Designing a helical minibinder against an ACT domain-containing protein

The target was an ACT domain-containing protein from Rhodospirillales, or possibly one domain of it. The site lay across its β-strands, bordered by helix and loop residues.

Target sequence: MSLTPFRSAATEPQSSTACFSVHAVADAGVMPRVMEAFAKRGLVPTTWYSTVRNVQRDDLQIDIQVRDMHHDQREKLAAALRRIVGVEVVLTAEKDAVALSA

Starting binder, 92 residues: SSEEEREKKIEERFELLLRAVKSFVRMVGPGNLAALEDYRRQAREYLEREFEEPEDIISVLRRTLNRLEEEGNPEYEEIKEVIREIIEDLES

Here is the predicted structure of the unmutated complex.
Amino acid sequence: MSLTPFRSAATEPQSSTACFSVHAVADAGVMPRVMEAFAKRGLVPTTWYSTVRNVQRDDLQIDIQVRDMHHDQREKLAAALRRIVGVEVVLTAEKDAVALSA
Amino acid sequence: SSEEEREKKIEERFELLLRAVKSFVRMVGPGNLAALEDYRRQAREYLEREFEEPEDIISVLRRTLNRLEEEGNPEYEEIKEVIREIIEDLES
């Protein structure tokens, strides 16, 4: 009785992931504004992880990953994120999907 | 004094960058060479945008590197290497 659906990650190992590291003030409005920047571009992050660090500073760190984003789109989104009130630092890169199974 | 205020501002801006860098390295992973190269470029661009003098940047980076070396936290080994590379680029 093993009718478990097949859960293959059918995507090619060469797909890339756009990564964004957003460091901001820990204000309640920042996270919705950052999320809206992705949403209005039709992007659904594959990973979203936020933490508030340091009780004395209340810094907000948001780690975001999106699959298969074009390089130009990633750089433009990073620039847009840097303009959001409360956002202090934005770092971005493409995480290569180097095939380890070769 | 204005010198003291400038140095404090530099240190505050670098601390923000260091926190973002630490989280970024964790997210990307240590073996992702393309992301490390791209990150190094952005970190340098951030520092150059926020600070006008390369010597101010190098001074803050060296002090931070020394502190991290004394702490010996293995979580910061990759960050220390990035810091060294930025210093080399700025001094070249």

All structures and binding outcomes here were computed, not measured. In the starting model, binder helix 1 lay over a surface that mixed hydrophobic target residues (C19, V89, L91) with polar ones (S21, Q61, D63, Q65), while helix 2 reached target R74, E75 and R82. Each variant was compared with its parent sequence, the best design up to that point, and its replacements were carried forward only if it ranked higher.

1. K22D/A34R changed a residue in each of the first two helices, neither in steady contact with the target. The pair yielded a binder predicted to be about equivalent to the parent sequence, which was retained. R34 formed a salt bridge with target D96, to no evident net benefit.

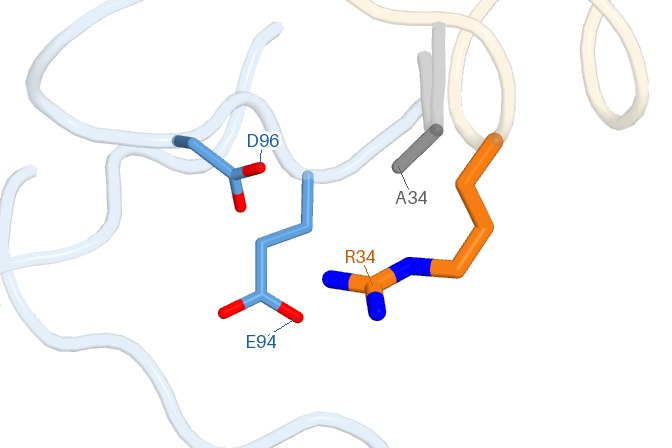
A34R beside target E94 and D96, with the old side chain in gray, the new one in orange and target residues in blue. Here and below, any dashes link polar atoms that lie close in one sampled model; the text goes by what most predictions agree on, which may be fewer bonds.

2. Y46F/R62K removed the hydroxyl from a helix 2 tyrosine resting on target V89 and changed a helix 3 residue outside the interface. By the model's reckoning, this variant was a stronger binder, and it became the parent sequence. Neither new residue touched the target steadily, and some helix 1 contacts were lost, so the contacts did not explain the gain.

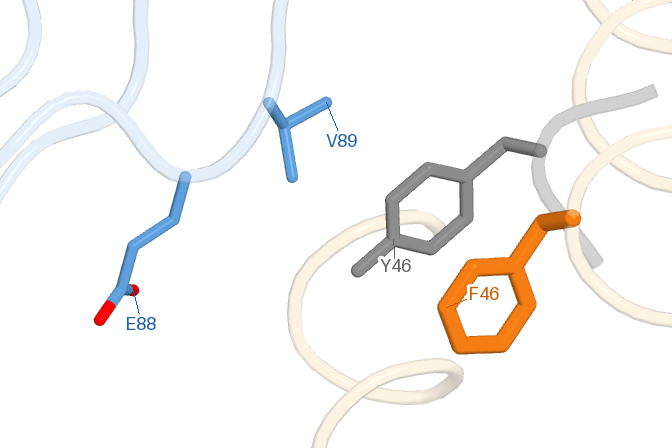
Y46F near target E88 and V89.

3. L17Q/V28P altered helix 1, where L17 grazed target V89 and V28 sat against target C19. The sequence containing them was predicted to bind far more loosely, and it could not be placed reliably on the target. Proline may have distorted the end of the helix, or glutamine may have disturbed hydrophobic packing.

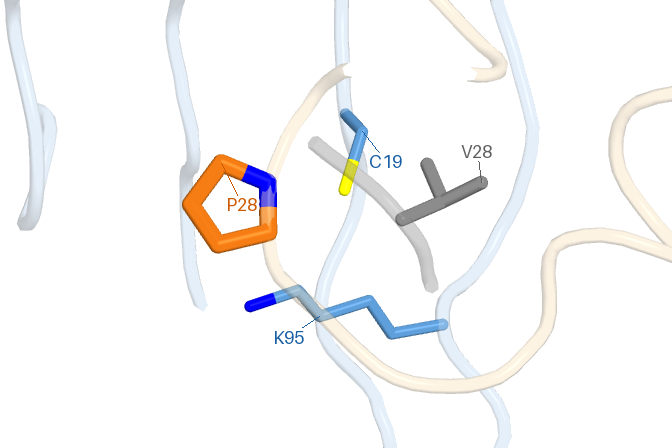
V28P laid onto the earlier design's pose, with target C19 and K95.

4. S23R/V28F/A35D/D38E spanned both interface helices. S23 had brushed target Q61 and D63, V28 had met target C19, A35 had grazed target A93, and D38 had hydrogen-bonded to the target T92 backbone. Bearing these replacements, the binder was expected to bind far less strongly. No dependable pose emerged. Every new side chain was larger, making crowding a plausible cause.

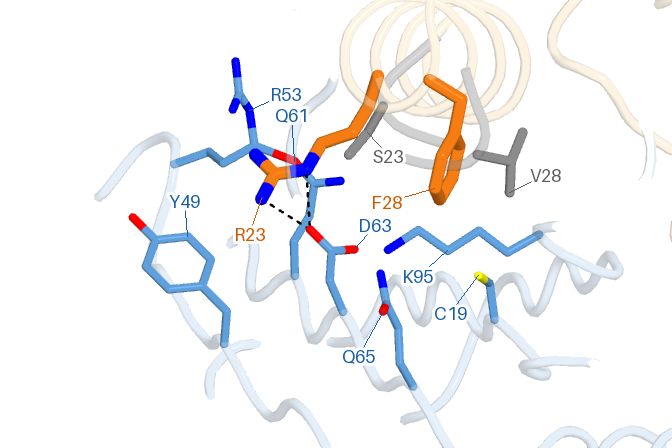
S23R and V28F with target residues including C19, Q61, D63 and K95.

5. L16M/V21A/F24Y/M27L reworked helix 1. L16 had skimmed target H23 and E88, V21 had leaned on target L91, F24 had covered target C19 to S21 and L91 to A93, and M27 had met target C19, D63 and Q65. The modelled effect was reduced target engagement. M16 packed more closely and Y24 hydrogen-bonded to the backbone of target C19 and A93, but A21 hardly reached target L91 and L27 lost target C19. The lost packing may have outweighed the new bonds.

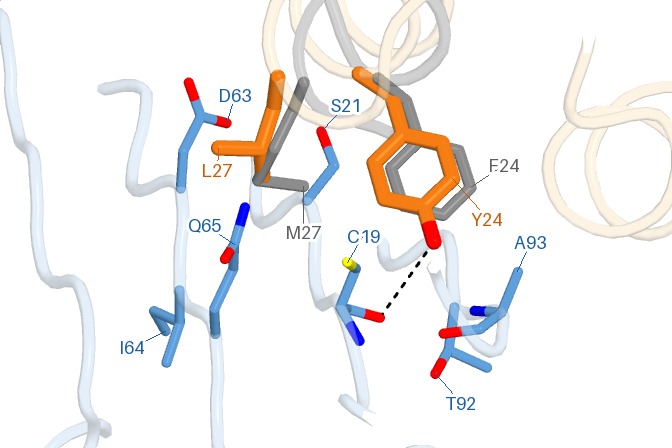
F24Y and M27L with target residues including C19, D63, Q65 and A93.

6. F24Y/A35L added a hydroxyl to the ring spanning the target strands and enlarged the alanine beside target A93. Against the target, this form was predicted to perform far worse than the parent sequence. It had no reliable pose. Both positions bordered target A93, where there may have been too little room for the extra bulk.

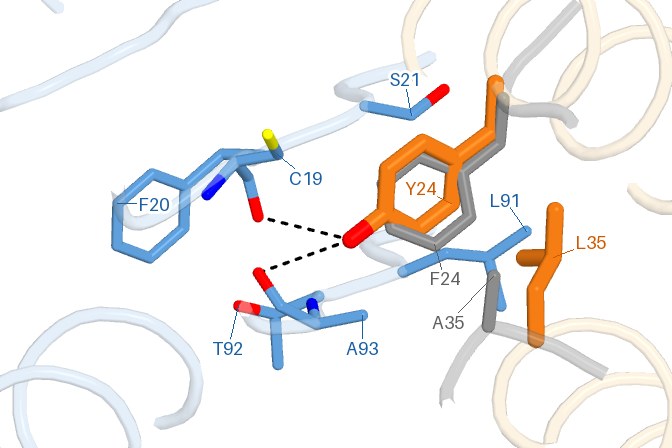
F24Y and A35L with target C19 to S21 and L91 to A93.

7. L17F/R19I/F24Y/M27E changed two residues in light contact with target V89 and R53, respectively, along with the central ring and the methionine on target C19, D63 and Q65. Applied together, they yielded a far looser binder in the prediction. The complex could not be modelled confidently. Repulsion between E27 and target D63 was one possible cause, and the recurring tyrosine another.

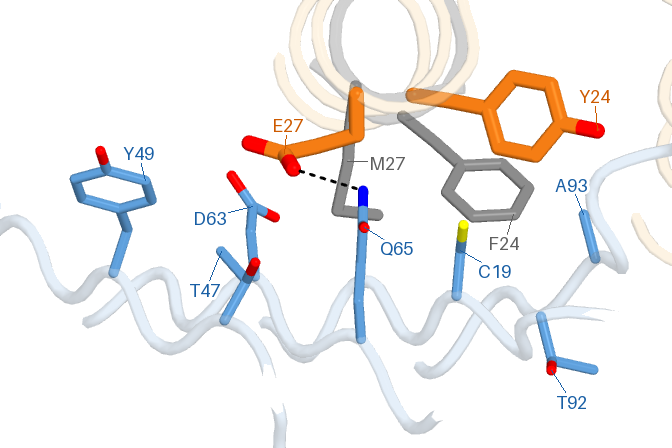
M27E and F24Y with target residues including C19, D63, Q65 and A93.

8. M27Q/I86M put an amide in place of that same methionine and changed a helix 4 residue with no steady target contact. The model rated this variant a far stronger binder, and both replacements were carried forward. Q27 kept the packing against target C19 and D63 while hydrogen-bonding to target S21, Q65 and the F20 backbone. Binder S23 also gained hydrogen bonds to target Q61 and D63. Glutamine probably suited this polar patch by offering methionine's reach with a donor and an acceptor, although it was not tested apart from I86M.

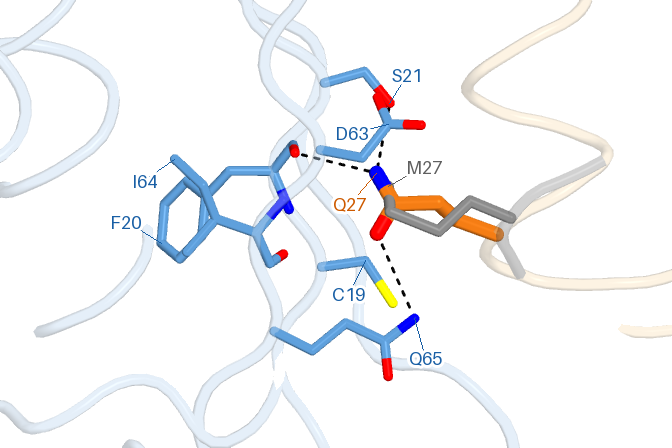
M27Q with target residues including F20, S21, D63 and Q65.

9. V28F/Y39M replaced the valine on target C19 and a helix 2 tyrosine on target L91. The resulting sequence was computed to bind far more loosely. F28 extended to target A93 and K95, but M39 scarcely reached target L91, and binder Q27 lost its bonds to target S21 and Q65. The bulky ring may have disturbed that network, with poorer packing at position 39 perhaps adding to the cost.

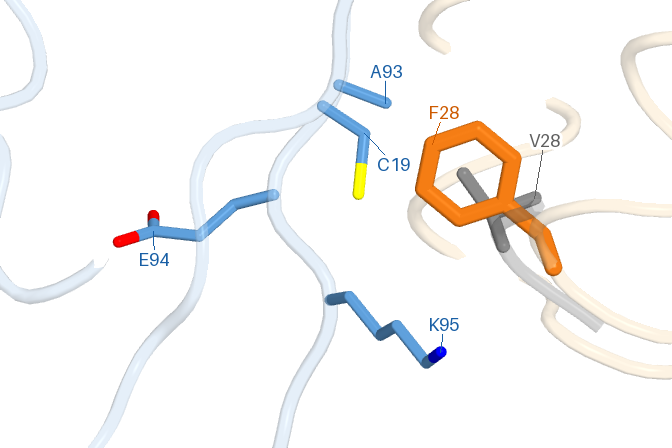
V28F beside target C19, A93, E94 and K95.

10. L16Q/R19L changed the leucine against target E88 and an arginine that paired with target D59 but lay near the like charges of target R53 and R57. With these replacements, the binder was predicted to bind with about unchanged strength, and the parent sequence stayed. Both new residues settled against target H23. Any relief of repulsion may have been offset by lost salt bridges, including that between binder D38 and target R74.

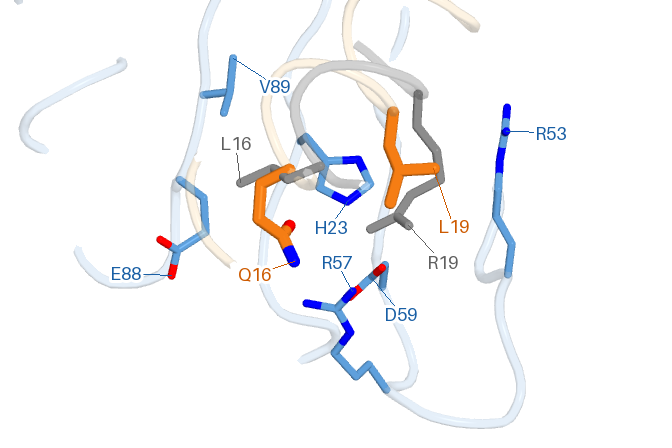
R19L and L16Q with target residues including H23, R57, D59 and E88.

11. R19P/L33E/Y39L/E50Q changed the same arginine, the tyrosine on target L91, and two helix 2 residues outside the interface. This form performed better in the model and became the parent sequence. P19 rested on target H23, L39 kept the contact with target L91, and binder E15 and A20 gained contacts with target R57 and with target S21 and V89, respectively. Removing arginine may have helped, but the previous variant had done so without a net gain, suggesting a role for proline itself or the accompanying replacements.

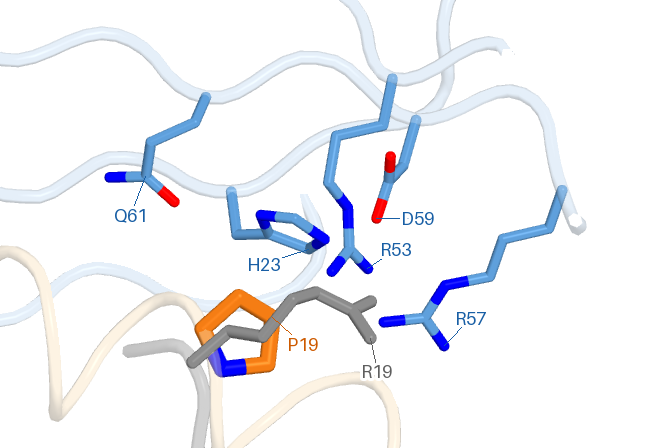
R19P with target H23, R53, R57, D59 and Q61.

12. I10L/L16I/Q27R/N32D altered a non-contacting isoleucine, the leucine on target E88, the glutamine bonded to target F20 and Q65, and a loop asparagine bonded to target E94 and D96. The set yielded a binder predicted to be far looser. I16 still met target E88, and R27 formed a salt bridge with target D63 but lost glutamine's hydrogen bonds. D32 bonded to the backbone of target D96 while bringing two negative charges together. Either polar change could have been costly.

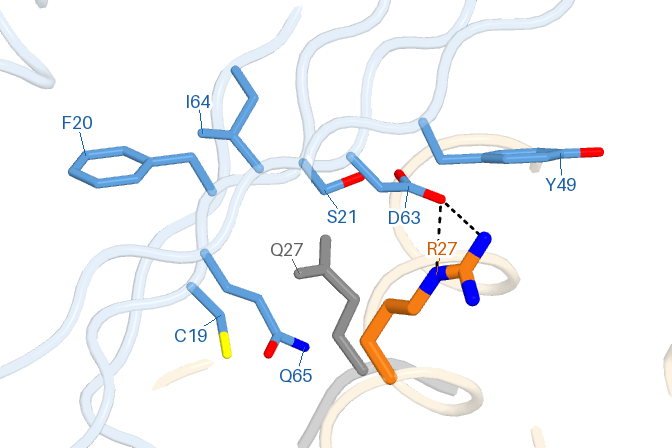
Q27R with target residues including C19, F20, D63 and Q65.

13. S23V/V28S/A35P/Q42V replaced the serine bonded to target Q61 and D63, the valine on target C19, the alanine near target A93, and a glutamine that lay on target L91 and bonded to target R82 and the T92 backbone. By the model's estimate, this variant was far weaker. The pose shifted: V23 lost steady contact, S28 bonded to the target E94 backbone, and V42 offered only packing against target V89 and L91. The lost hydrogen bonds may have held the helices in register, though proline could also have strained helix 2.

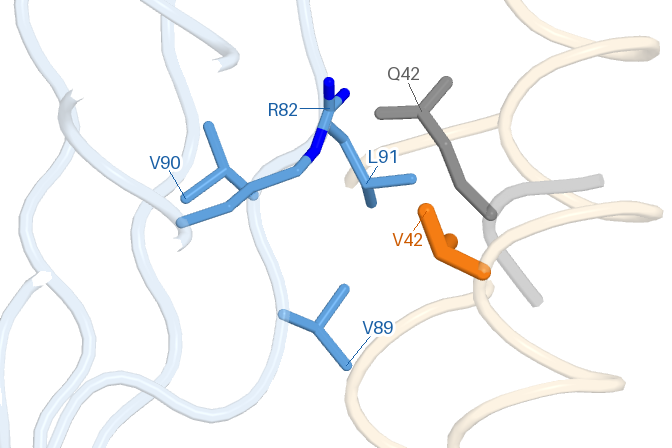
Q42V with target R82 and V89 to L91, the old binder laid onto the new pose.

14. L16F/F46R changed the leucine on target E88 and the phenylalanine that by now rested on target V89. The sequence carrying both was expected to bind far more loosely. F16 added contact with target H23, and R46 traded the packing on target V89 for a bond to the target E88 backbone. A charged group may have suited that hydrophobic spot poorly, and binder S23 and N32 also lost hydrogen bonds.

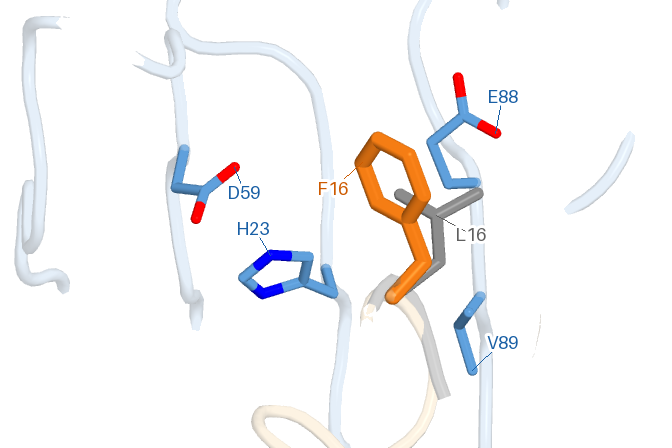
L16F with target H23, D59, E88 and V89.

15. E11Q/P19R/F46Y/P54D restored the starting residues at the positions touching target H23 and V89 and changed two others outside the interface. So modified, the binder was predicted to bind far less strongly. R19 regained its salt bridge with target D59 and Y46 stayed on target V89, but binder E15 lost target R57. The result fitted the earlier gains at positions 19 and 46, perhaps reflecting arginine's basic surroundings, without isolating either reversion.

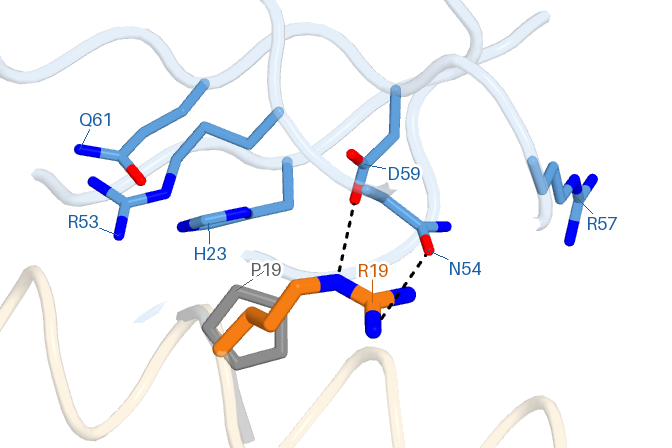
P19R with target residues including H23, R53, R57 and D59.

16. P19Y/Q42F put aromatic rings in place of the proline on target H23 and the glutamine bonded to target R82 and T92. Computed engagement fell far below that of the parent sequence. Y19 spread over target H23, R53 and Q61, and F42 lay on target V89 and L91. The added packing probably could not make up for losing glutamine's hydrogen bonds and the backbone bond from binder A20 to target S21.

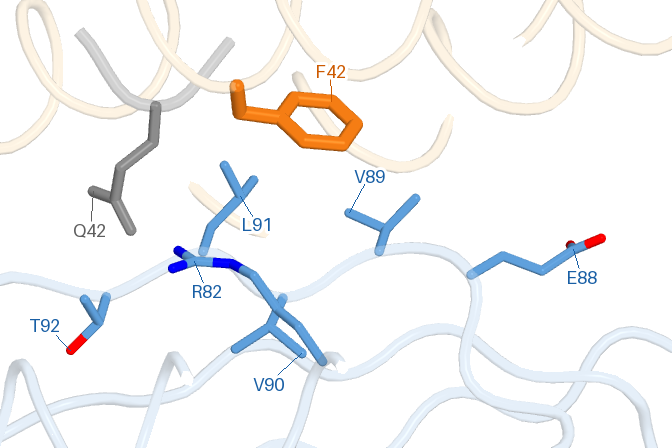
Q42F with target R82 and E88 to T92.

17. N32V/Q42Y replaced two amides, the first bonded to target E94 and D96 and the second to target R82 and T92. Against the target, this form was modelled as far worse than the parent sequence. V32 made no steady contact, while Y42 lay against target R82 and V89 and bonded to the target E88 backbone. That new bond was apparently a poor substitute for those of the amides.

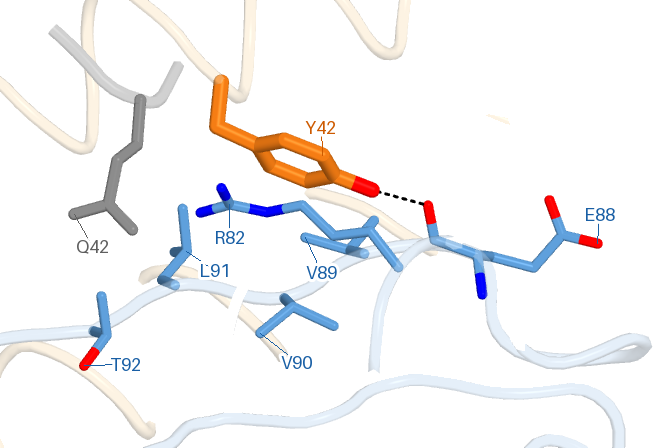
Q42Y with target R82 and E88 to T92.

The best design was variant 11, predicted to bind far better than the start and with a confidently modelled interface. It carried R19P/M27Q/L33E/Y39L/Y46F/E50Q/R62K/I86M.

Final sequence: SSEEEREKKIEERFELLLPAVKSFVRQVGPGNEAALEDLRRQAREFLERQFEEPEDIISVLKRTLNRLEEEGNPEYEEIKEVIREMIEDLES

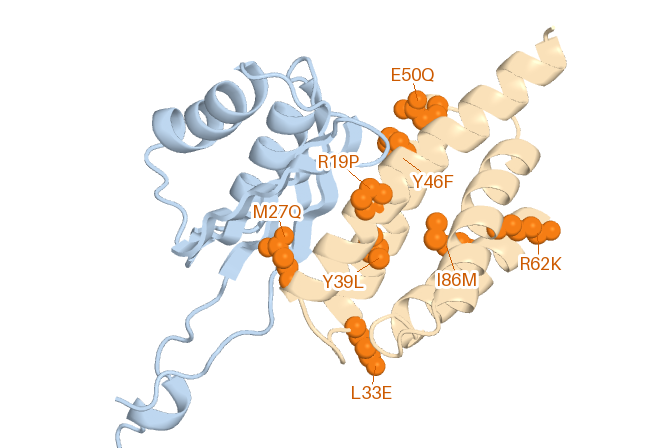
The final complex, with the target in pale blue, the binder in pale orange and side chains that differ from the start as orange spheres.

The predictions favored a hydrophobic centre flanked by neutral hydrogen-bonding side chains. The centre comprised binder A20, F24, L39 and F46 over target V89 to A93, with a compact V28 on target C19. Around it, binder Q27 bonded to target Q65 and the F20 backbone, S23 to target Q61 and D63, N32 to target E94 and D96, and Q42 to target R82 and T92. At the rim, binder P19 met target H23, while binder E15, D38 and R41 paired with target R57, R74 and E75.

Because replacements always came in groups, the preferences at single positions remained inferences. The predictions argued against charge at binder positions 27, 32 and 46, tyrosine at 24, and hydrophobic or aromatic residues at 42, and every variant that replaced S23 or V28 fared far worse. Extra bulk or a new salt bridge generally failed to improve predicted binding when existing hydrogen bonds were lost in exchange.